The target was an ATP-dependent zinc protease domain-containing protein from Archaea.

Target sequence: MSEIKKKIIGLTEVVHVCGSKKCAKIAAICDTGATTTSIDATIAKELDFGKPIGTITVLNPSVNKKFKREIVKVNLEISGRTFEVGANVQDRTHMTHKMIIGRDILFENFIVDVSITHDGSNLKTIKDKELLKVEIYDV

Starting minibinder sequence: QDDDDDDDAVLEIALIYFTILLELYRRRREENDEEESYYFRAYFVVPPPDGGGYYIVEIEIYLQ

Computed backbone of the complex, before any changes:
């Protein structure tokens, strides 16, 4: 196999992702602490990734609390490279970033430089700079 | 001390299990030349990092 050098990407990057109906450009955070890539549930519904490839249900019986994550097959482009991953669908309505890029993409492909952002903002202002909308358009 | 931190940690463990099970399932399918539309379910008992109780994790995989 040819030698592949890791590319430097920022703490935030613009990700291009398409479902069966629509595409989106999303300002995502590159999170070395996340096992898998995540996408906001509302956006996932809008883009339509079809039937989930699986689900995770977590039950905490001590407080009778249950939560569920659907896993959907997502094809995305980040930093000029394309990936196919099983992304977990998560309600990120109140979160700064609607998409998280996890180690499923970062491992062996990227080095995250936290001083770099998708719009030139510094780390201190990233939450304020999440004014960048998800740009959704028809396929 | 917040149980929300334990919830997040268990979810991360569950995502690791999902990734492993999906890969194992794909490998077995290649070996057996099986049809898609397989259904797979597994359960795990996962202790939280702080040791207070146990979680039950159910993983379902559907290949299309």
């Amino acid at each position: 196999m040819s030698e592949i050098k890791k590319k430097i990407i920022g703490l935030t990057e613009v990700v291009h992702v398409c479902g069966s109906k629509k595409c989106a450009k999303i300002a995502a955070i590159c999170d070395t602490g996340a096992t898998t890539t995540s996408i906001d549930a509302t956006i996932a519904k809008e883009l339509d990734f079809g039937k989930p490839i699986g689900t995770i249900t977590v039950l905490n019986p001590s407080v009778n609390k249950k939560f569920k994550r659907e896993i959907v097959k997502v094809n995305l482009e980040i930093s000029g490279r394309t990936f196919e991953v099983g992304a977990n669908v998560q309600d990120r309505t109140h979160m700064t970033h609607k998409m998280i890029i996890g180690r499923d993409i970062l491992f062996e492909n990227f080095i995250v430089d936290v001083s770099i952002t998708h719009d030139g903002s510094n780390l201190k202002t990233i939450k304020d700079k999440e004014l960048l909308k998800v740009e959704i358009y028809d396929v | 001390q917040d149980d929300d931190d334990d919830d997040d940690a268990v979810l991360e463990i569950a995502l690791i299990y999902f990734t492993i099970l999906l890969e194992l399932y794909r490998r077995r399918r290649e070996e057996n030349d099986e049809e898609e539309s397989y259904y797979f379910r597994a359960y795990f008992v996962v202790p939280p990092p702080d040791g207070g109780g146990y979680y039950i994790v159910e993983i379902e995989i559907y290949l299309q």

Nothing here was measured; all structures and binding effects were computational predictions.

The first design changed E to D at position 12, in the binder's first helix, and I to T at position 59, in its second strand. E12 had hydrogen-bonded to target T35, including its backbone, while I59 had only grazed target T55 and I56. This binder was predicted to bind far more weakly than the start, which remained the running best. It could not be placed reliably on the target. The shorter aspartate may have fallen short of T35, but neither substitution was tested alone.

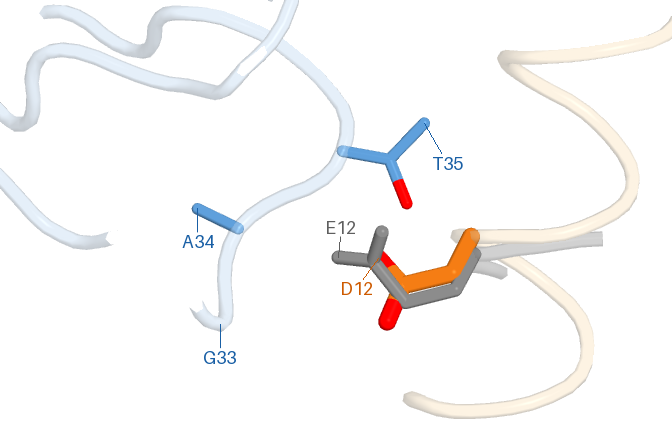
E to D at position 12 beside target G33, A34 and T35, with the old side chain gray, the new one orange and target residues blue. Only one of the repeated predictions is pictured each time, with dashes for its possible hydrogen bonds; the discussion ignores those that don't recur across predictions.

D to F at position 3 replaced a helix residue with no stable target contact. It left the binder about equally good in the prediction and was not kept. F3 lay against target F67, and binder D2 gained a backbone hydrogen bond to target K65, but binder D4 lost its salt bridge to that lysine. These changes may have cancelled out.

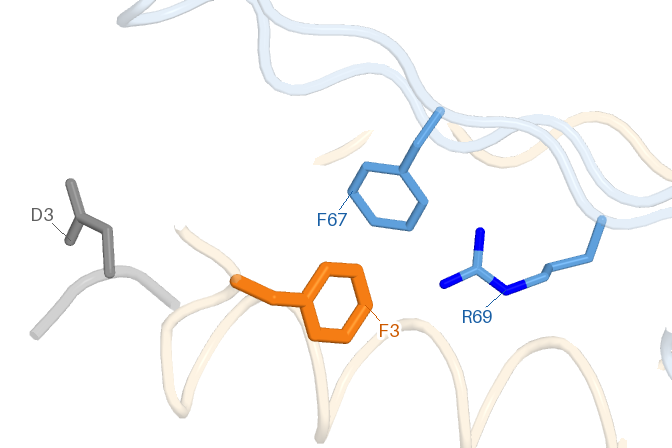
D to F at position 3 near target F67 and R69, with the old binder overlaid on the new pose.

Next came L to Q at helix position 22 and Y to W at strand position 55. L22 had brushed target I53; Y55 had rested against target V58 and N60 and hydrogen-bonded to the latter. With both applied, predicted binding was greatly reduced, and no dependable pose emerged. Tryptophan may have fitted the tyrosine's site poorly, though the glutamine could also have contributed.

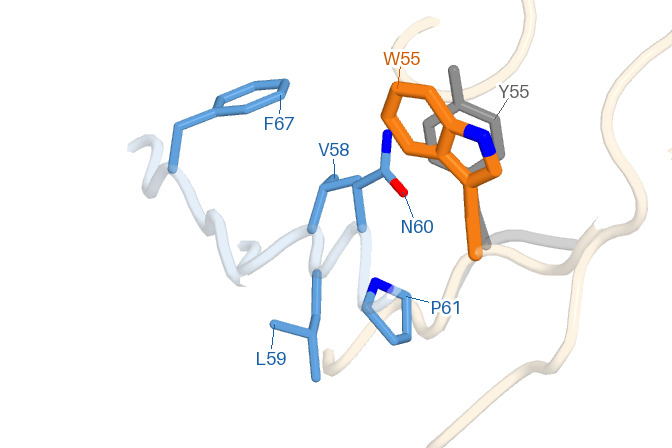
Y to W at position 55 among target V58, L59, N60, P61 and F67.

Another design made two strand substitutions, V to Q at position 57 and E to Q at position 60. V57 had contacted target V58, and E60 had paired backbones with target T55 and made a further hydrogen bond to it. The computed effect on binding was strongly detrimental. The pose was too uncertain to interpret, although replacing a nonpolar, strand-favoring valine with glutamine was a plausible cost.

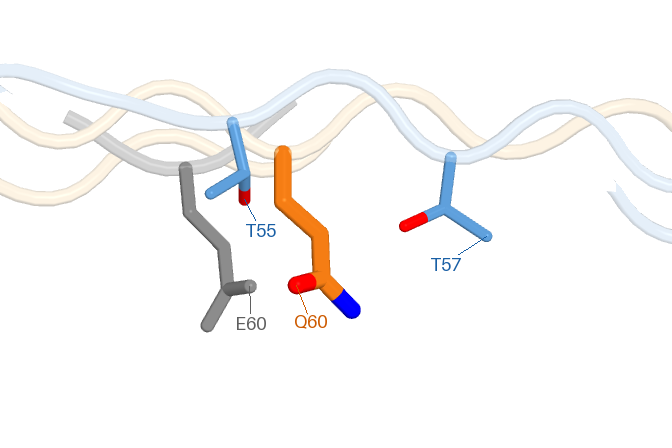
E to Q at position 60 near target T55 and T57, with the variant overlaid on the earlier pose.

L to E at position 22 was evaluated with I to Q at strand position 61. Both old residues had lightly touched target I53, and I61 also target G54. This binder was predicted to bind more weakly than the running best. E22 held no steady contact, while Q61 reached target I53 and I71. Binder D8 gained a salt bridge to target R69, but binder L11, A14 and L15 lost packing against target F67, I56 and T36, respectively. Polar side chains may have suited the isoleucine patch poorly.

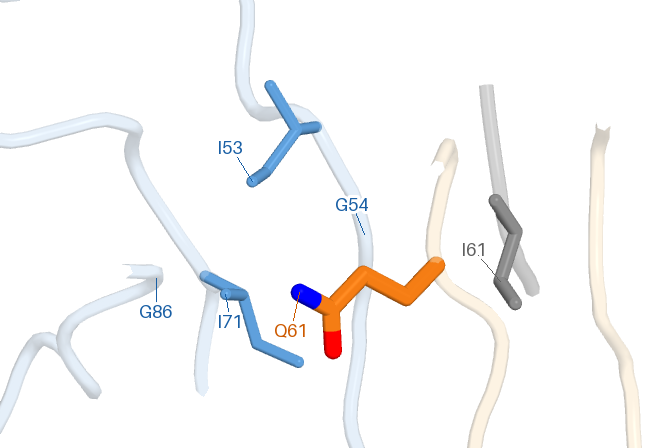
I to Q at position 61 with target I53, G54, I71 and G86.

I to Y at helix position 16 was paired with E to Q at position 60. I16 had leaned on target T35, and E60 had hydrogen-bonded to target T55. The pair left predicted binding about as good as before and was not carried forward. Y16 only skimmed T35, while Q60 preserved the bonds to T55. This tolerance pointed to position 57 as the likelier problem in the earlier design containing Q60.

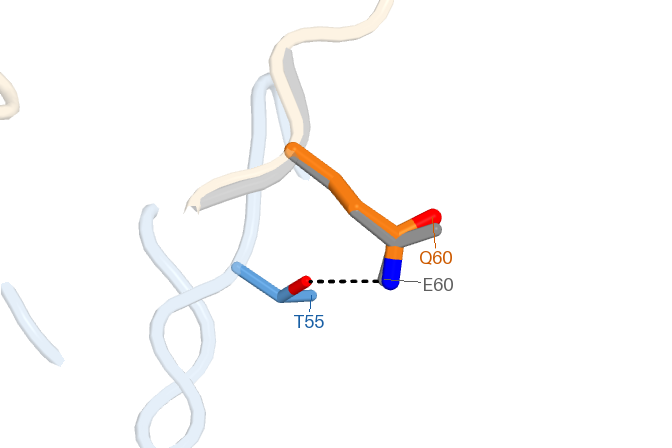
E to Q at position 60 beside target T55.

The following design changed L to I at position 11 and F to H at position 18, both in the helix. L11 had packed against target F67 and R69, and F18 against target G54, I56 and I71. With these applied, modelled binding was enhanced, and this became the running best. I11 now met target V58 and F67, while H18 retained target I56 and I71. Binder V10 also reached target V58, and binder I59 reached target I56. The helix may have seated better on this nonpolar surface, but neither substitution could be credited alone.

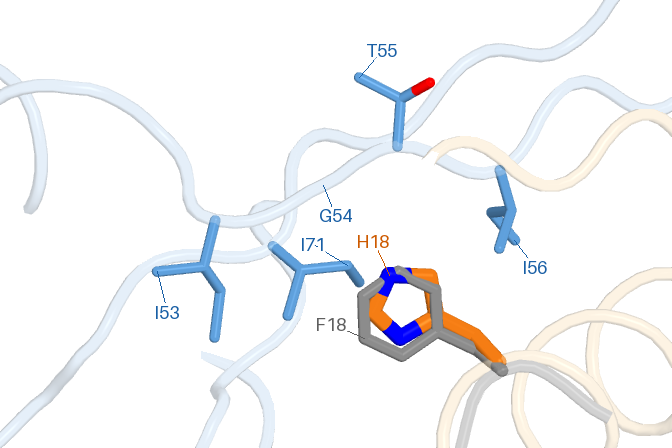
F to H at position 18 facing target I53, G54, T55, I56 and I71.

On that background, I to A at position 11 accompanied E to M at position 12. I11 had contacted target V58 and F67, while E12, in this model, only grazed target A34 and T35. The predicted effect was severely detrimental, with no trustworthy placement of the binder. Alanine was probably too small to span V58 and F67, though losing the glutamate may also have mattered.

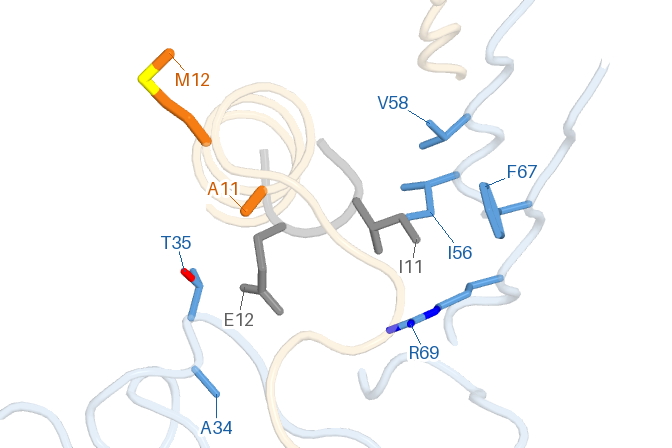
I to A at position 11 and E to M at position 12, overlaid on the earlier pose near target A34, T35, V58 and F67.

L to Y at position 22 was evaluated alone, replacing a leucine that scarcely reached target I53. This binder was predicted to bind more strongly than the running best and took its place. Y22 packed against I53, binder H18 gained both packing with I53 and a hydrogen bond to its backbone, and binder Y62 picked up target K51. The larger ring apparently closed a gap that leucine had left open.

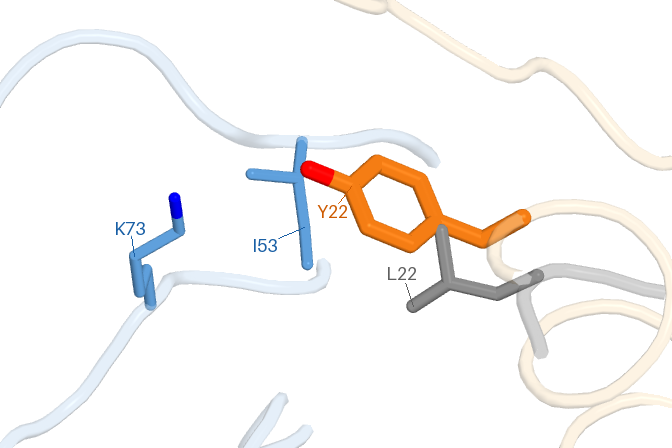
L to Y at position 22 beside target I53 and K73.

H to F at position 18 was then combined with E to T at strand position 58. H18 had contacted target I53, G54 and I71 and bonded to the I53 backbone; E58 had paired backbones with target T57. The substitutions left a roughly equal binder by prediction and were not adopted. F18 gave up the hydrogen bond but added target I56, and T58 kept the backbone pairing. Either ring therefore seemed acceptable at position 18.

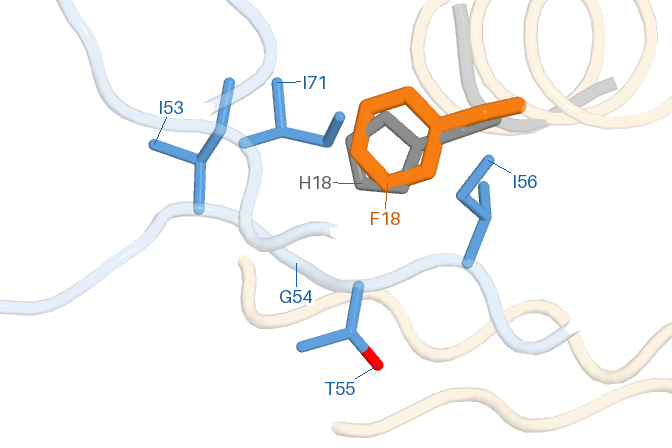
H to F at position 18 against target I53, G54, I56 and I71.

Another design changed L to I at helix position 15 and Y to K at strand position 62. L15 had touched target I56 and N88, while Y62 had lain along target K51 through T55 and paired backbones with target I53. With both applied, binding was expected to be reduced. I15 kept the leucine's contacts and added target T36, whereas K62 retained only the backbone bond and packing at I53. Losing the ring's broad coverage was the likelier cause.

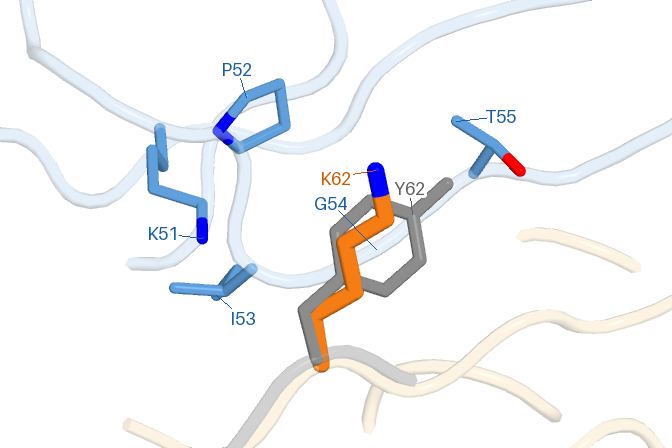
Y to K at position 62 alongside target K51 through T55.

D to F at position 3 was tried again on the newer running best, where D3 still lacked a steady contact. The computed effect was about neutral, and the aspartate stayed. F3 merely brushed target K65, and binder Q64 gained a hydrogen bond to the backbone of target P52. Position 3 appeared peripheral.

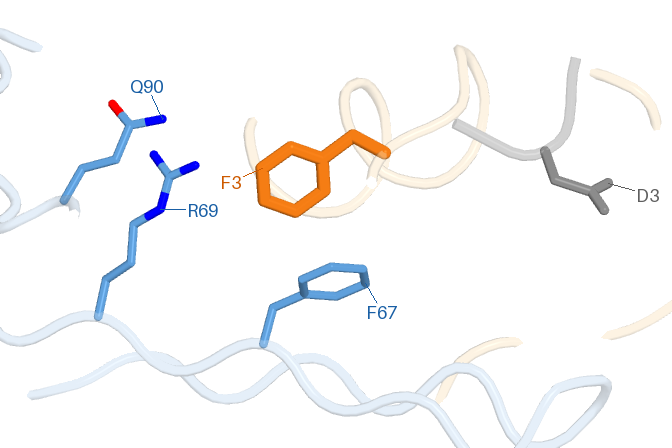
D to F at position 3 near target F67, R69 and Q90, with the old binder overlaid on the new pose.

Y to A at position 22 was evaluated with I to L at position 61. Y22 had rested on target I53, and I61 had made glancing contact with target I53 and G54. This binder was predicted to bind more weakly than the running best. L61 behaved much like the isoleucine, but A22 lost contact, and binder H18 lost its packing and hydrogen bond with I53. This undid gains seen with the tyrosine, suggesting that its removal was mainly responsible.

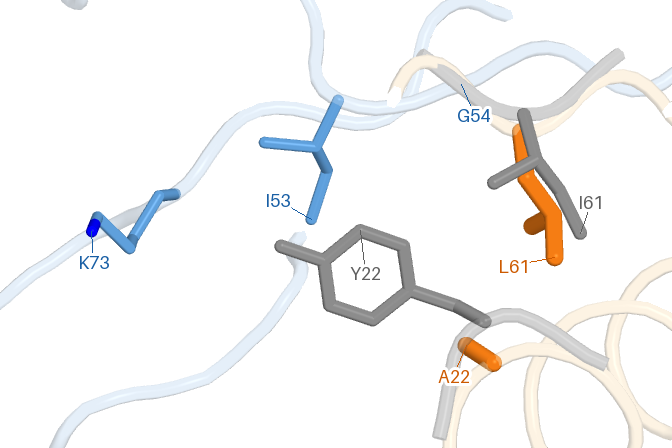
Y to A at position 22 and I to L at position 61 near target I53, G54 and K73.

Next were D to H at helix position 7 and H to V at position 18. D7 had formed a salt bridge with target K65 and touched target F67; H18 had engaged target I53, G54 and I71. The pair left a much weaker binder in the prediction. H7 kept only F67, and binder D4 lost its bridge to K65 too. V18 contacted target I56 and I71 but missed I53. New hydrogen bonds from binder T19 to target T36 and binder Y22 to target E84 apparently could not offset the losses at both sites.

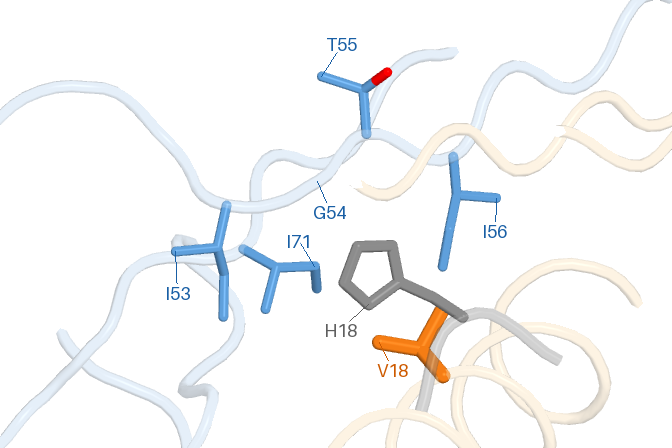
H to V at position 18 with target I53, G54, I56 and I71.

Y to H at position 62, made alone, replaced the ring lying along target K51 through T55. With it applied, modelled binding was reduced. H62 kept the backbone pairing and added a hydrogen bond to the backbone of target P52, but packed against only target I53 and G54. Binder H18 also lost its bond to I53, and binder I59 its contact with target I56. As with lysine, narrower coverage was the probable cost.

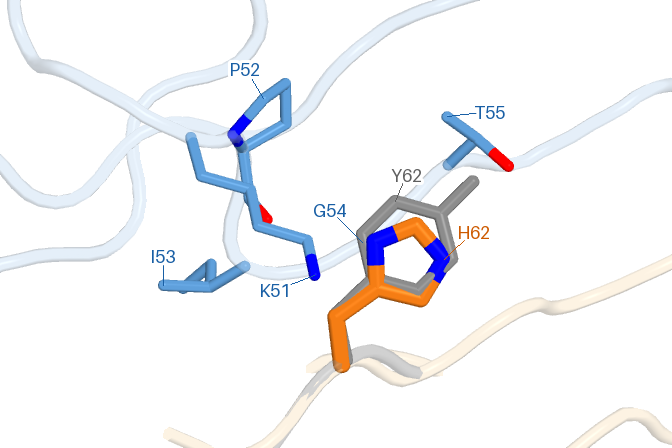
Y to H at position 62 alongside target K51 through T55.

I to F at position 11 enlarged the side chain that had sat against target V58 and F67. The predicted effect was strongly detrimental. F11 kept those contacts and added target I56 and R69, yet binder D4 and D7 both lost their salt bridges to target K65, and binder I59 came off target I56. The bulky ring may have shifted the helix, gaining local contact at the expense of the wider fit.

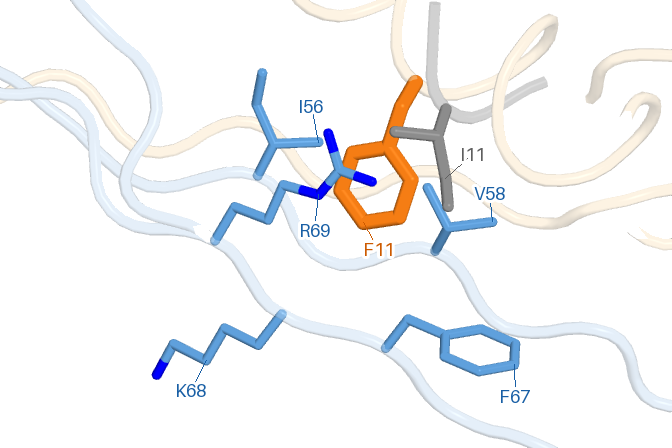
I to F at position 11 among target I56, V58, F67, K68 and R69.

The best design overall carried L to I at position 11, F to H at position 18 and L to Y at position 22. It was predicted to bind far better than the start, with a confidently modelled interface.

Final sequence: QDDDDDDDAVIEIALIYHTILYELYRRRREENDEEESYYFRAYFVVPPPDGGGYYIVEIEIYLQ

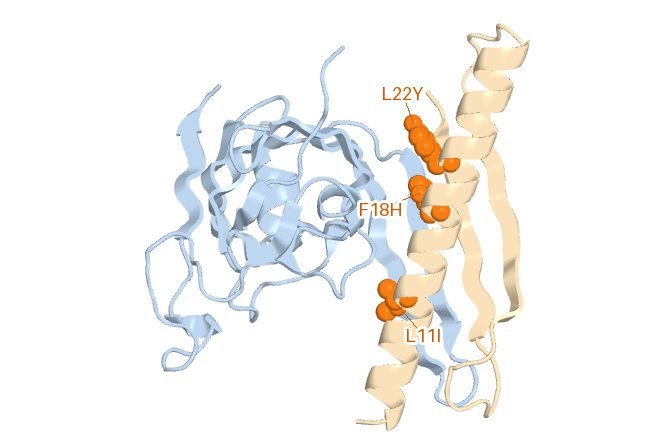
The final complex, with the target pale blue, the binder pale orange and the side chains that differ from the start as orange spheres.

The predictions favored a binder strand paired through positions 56, 58, 60 and 62 with the backbone of target L59, T57, T55 and I53. Positions 58 and 60 tolerated other polar side chains, while the best design kept tyrosine at 55, against target V58 and N60, and at 62, across target K51 through T55. On the helix, they favored a medium-sized aliphatic residue at 11 for target V58 and F67, histidine or phenylalanine at 18 for target I53 and I71, and tyrosine at 22 for target I53. Acidic residues also carried the interface, with aspartates at 4 and 7 facing target K65 and glutamate at 12 facing target T35.

The clearest choices to avoid were phenylalanine at 11 and histidine at 62, each of which lowered predicted binding alone. Evidence from paired substitutions argued less firmly against small side chains at 11, 18 or 22, against glutamine or glutamate at 22, against polar replacements at 57, 59 or 61, against lysine at 62, and against replacing binder D7, E12 or Y55.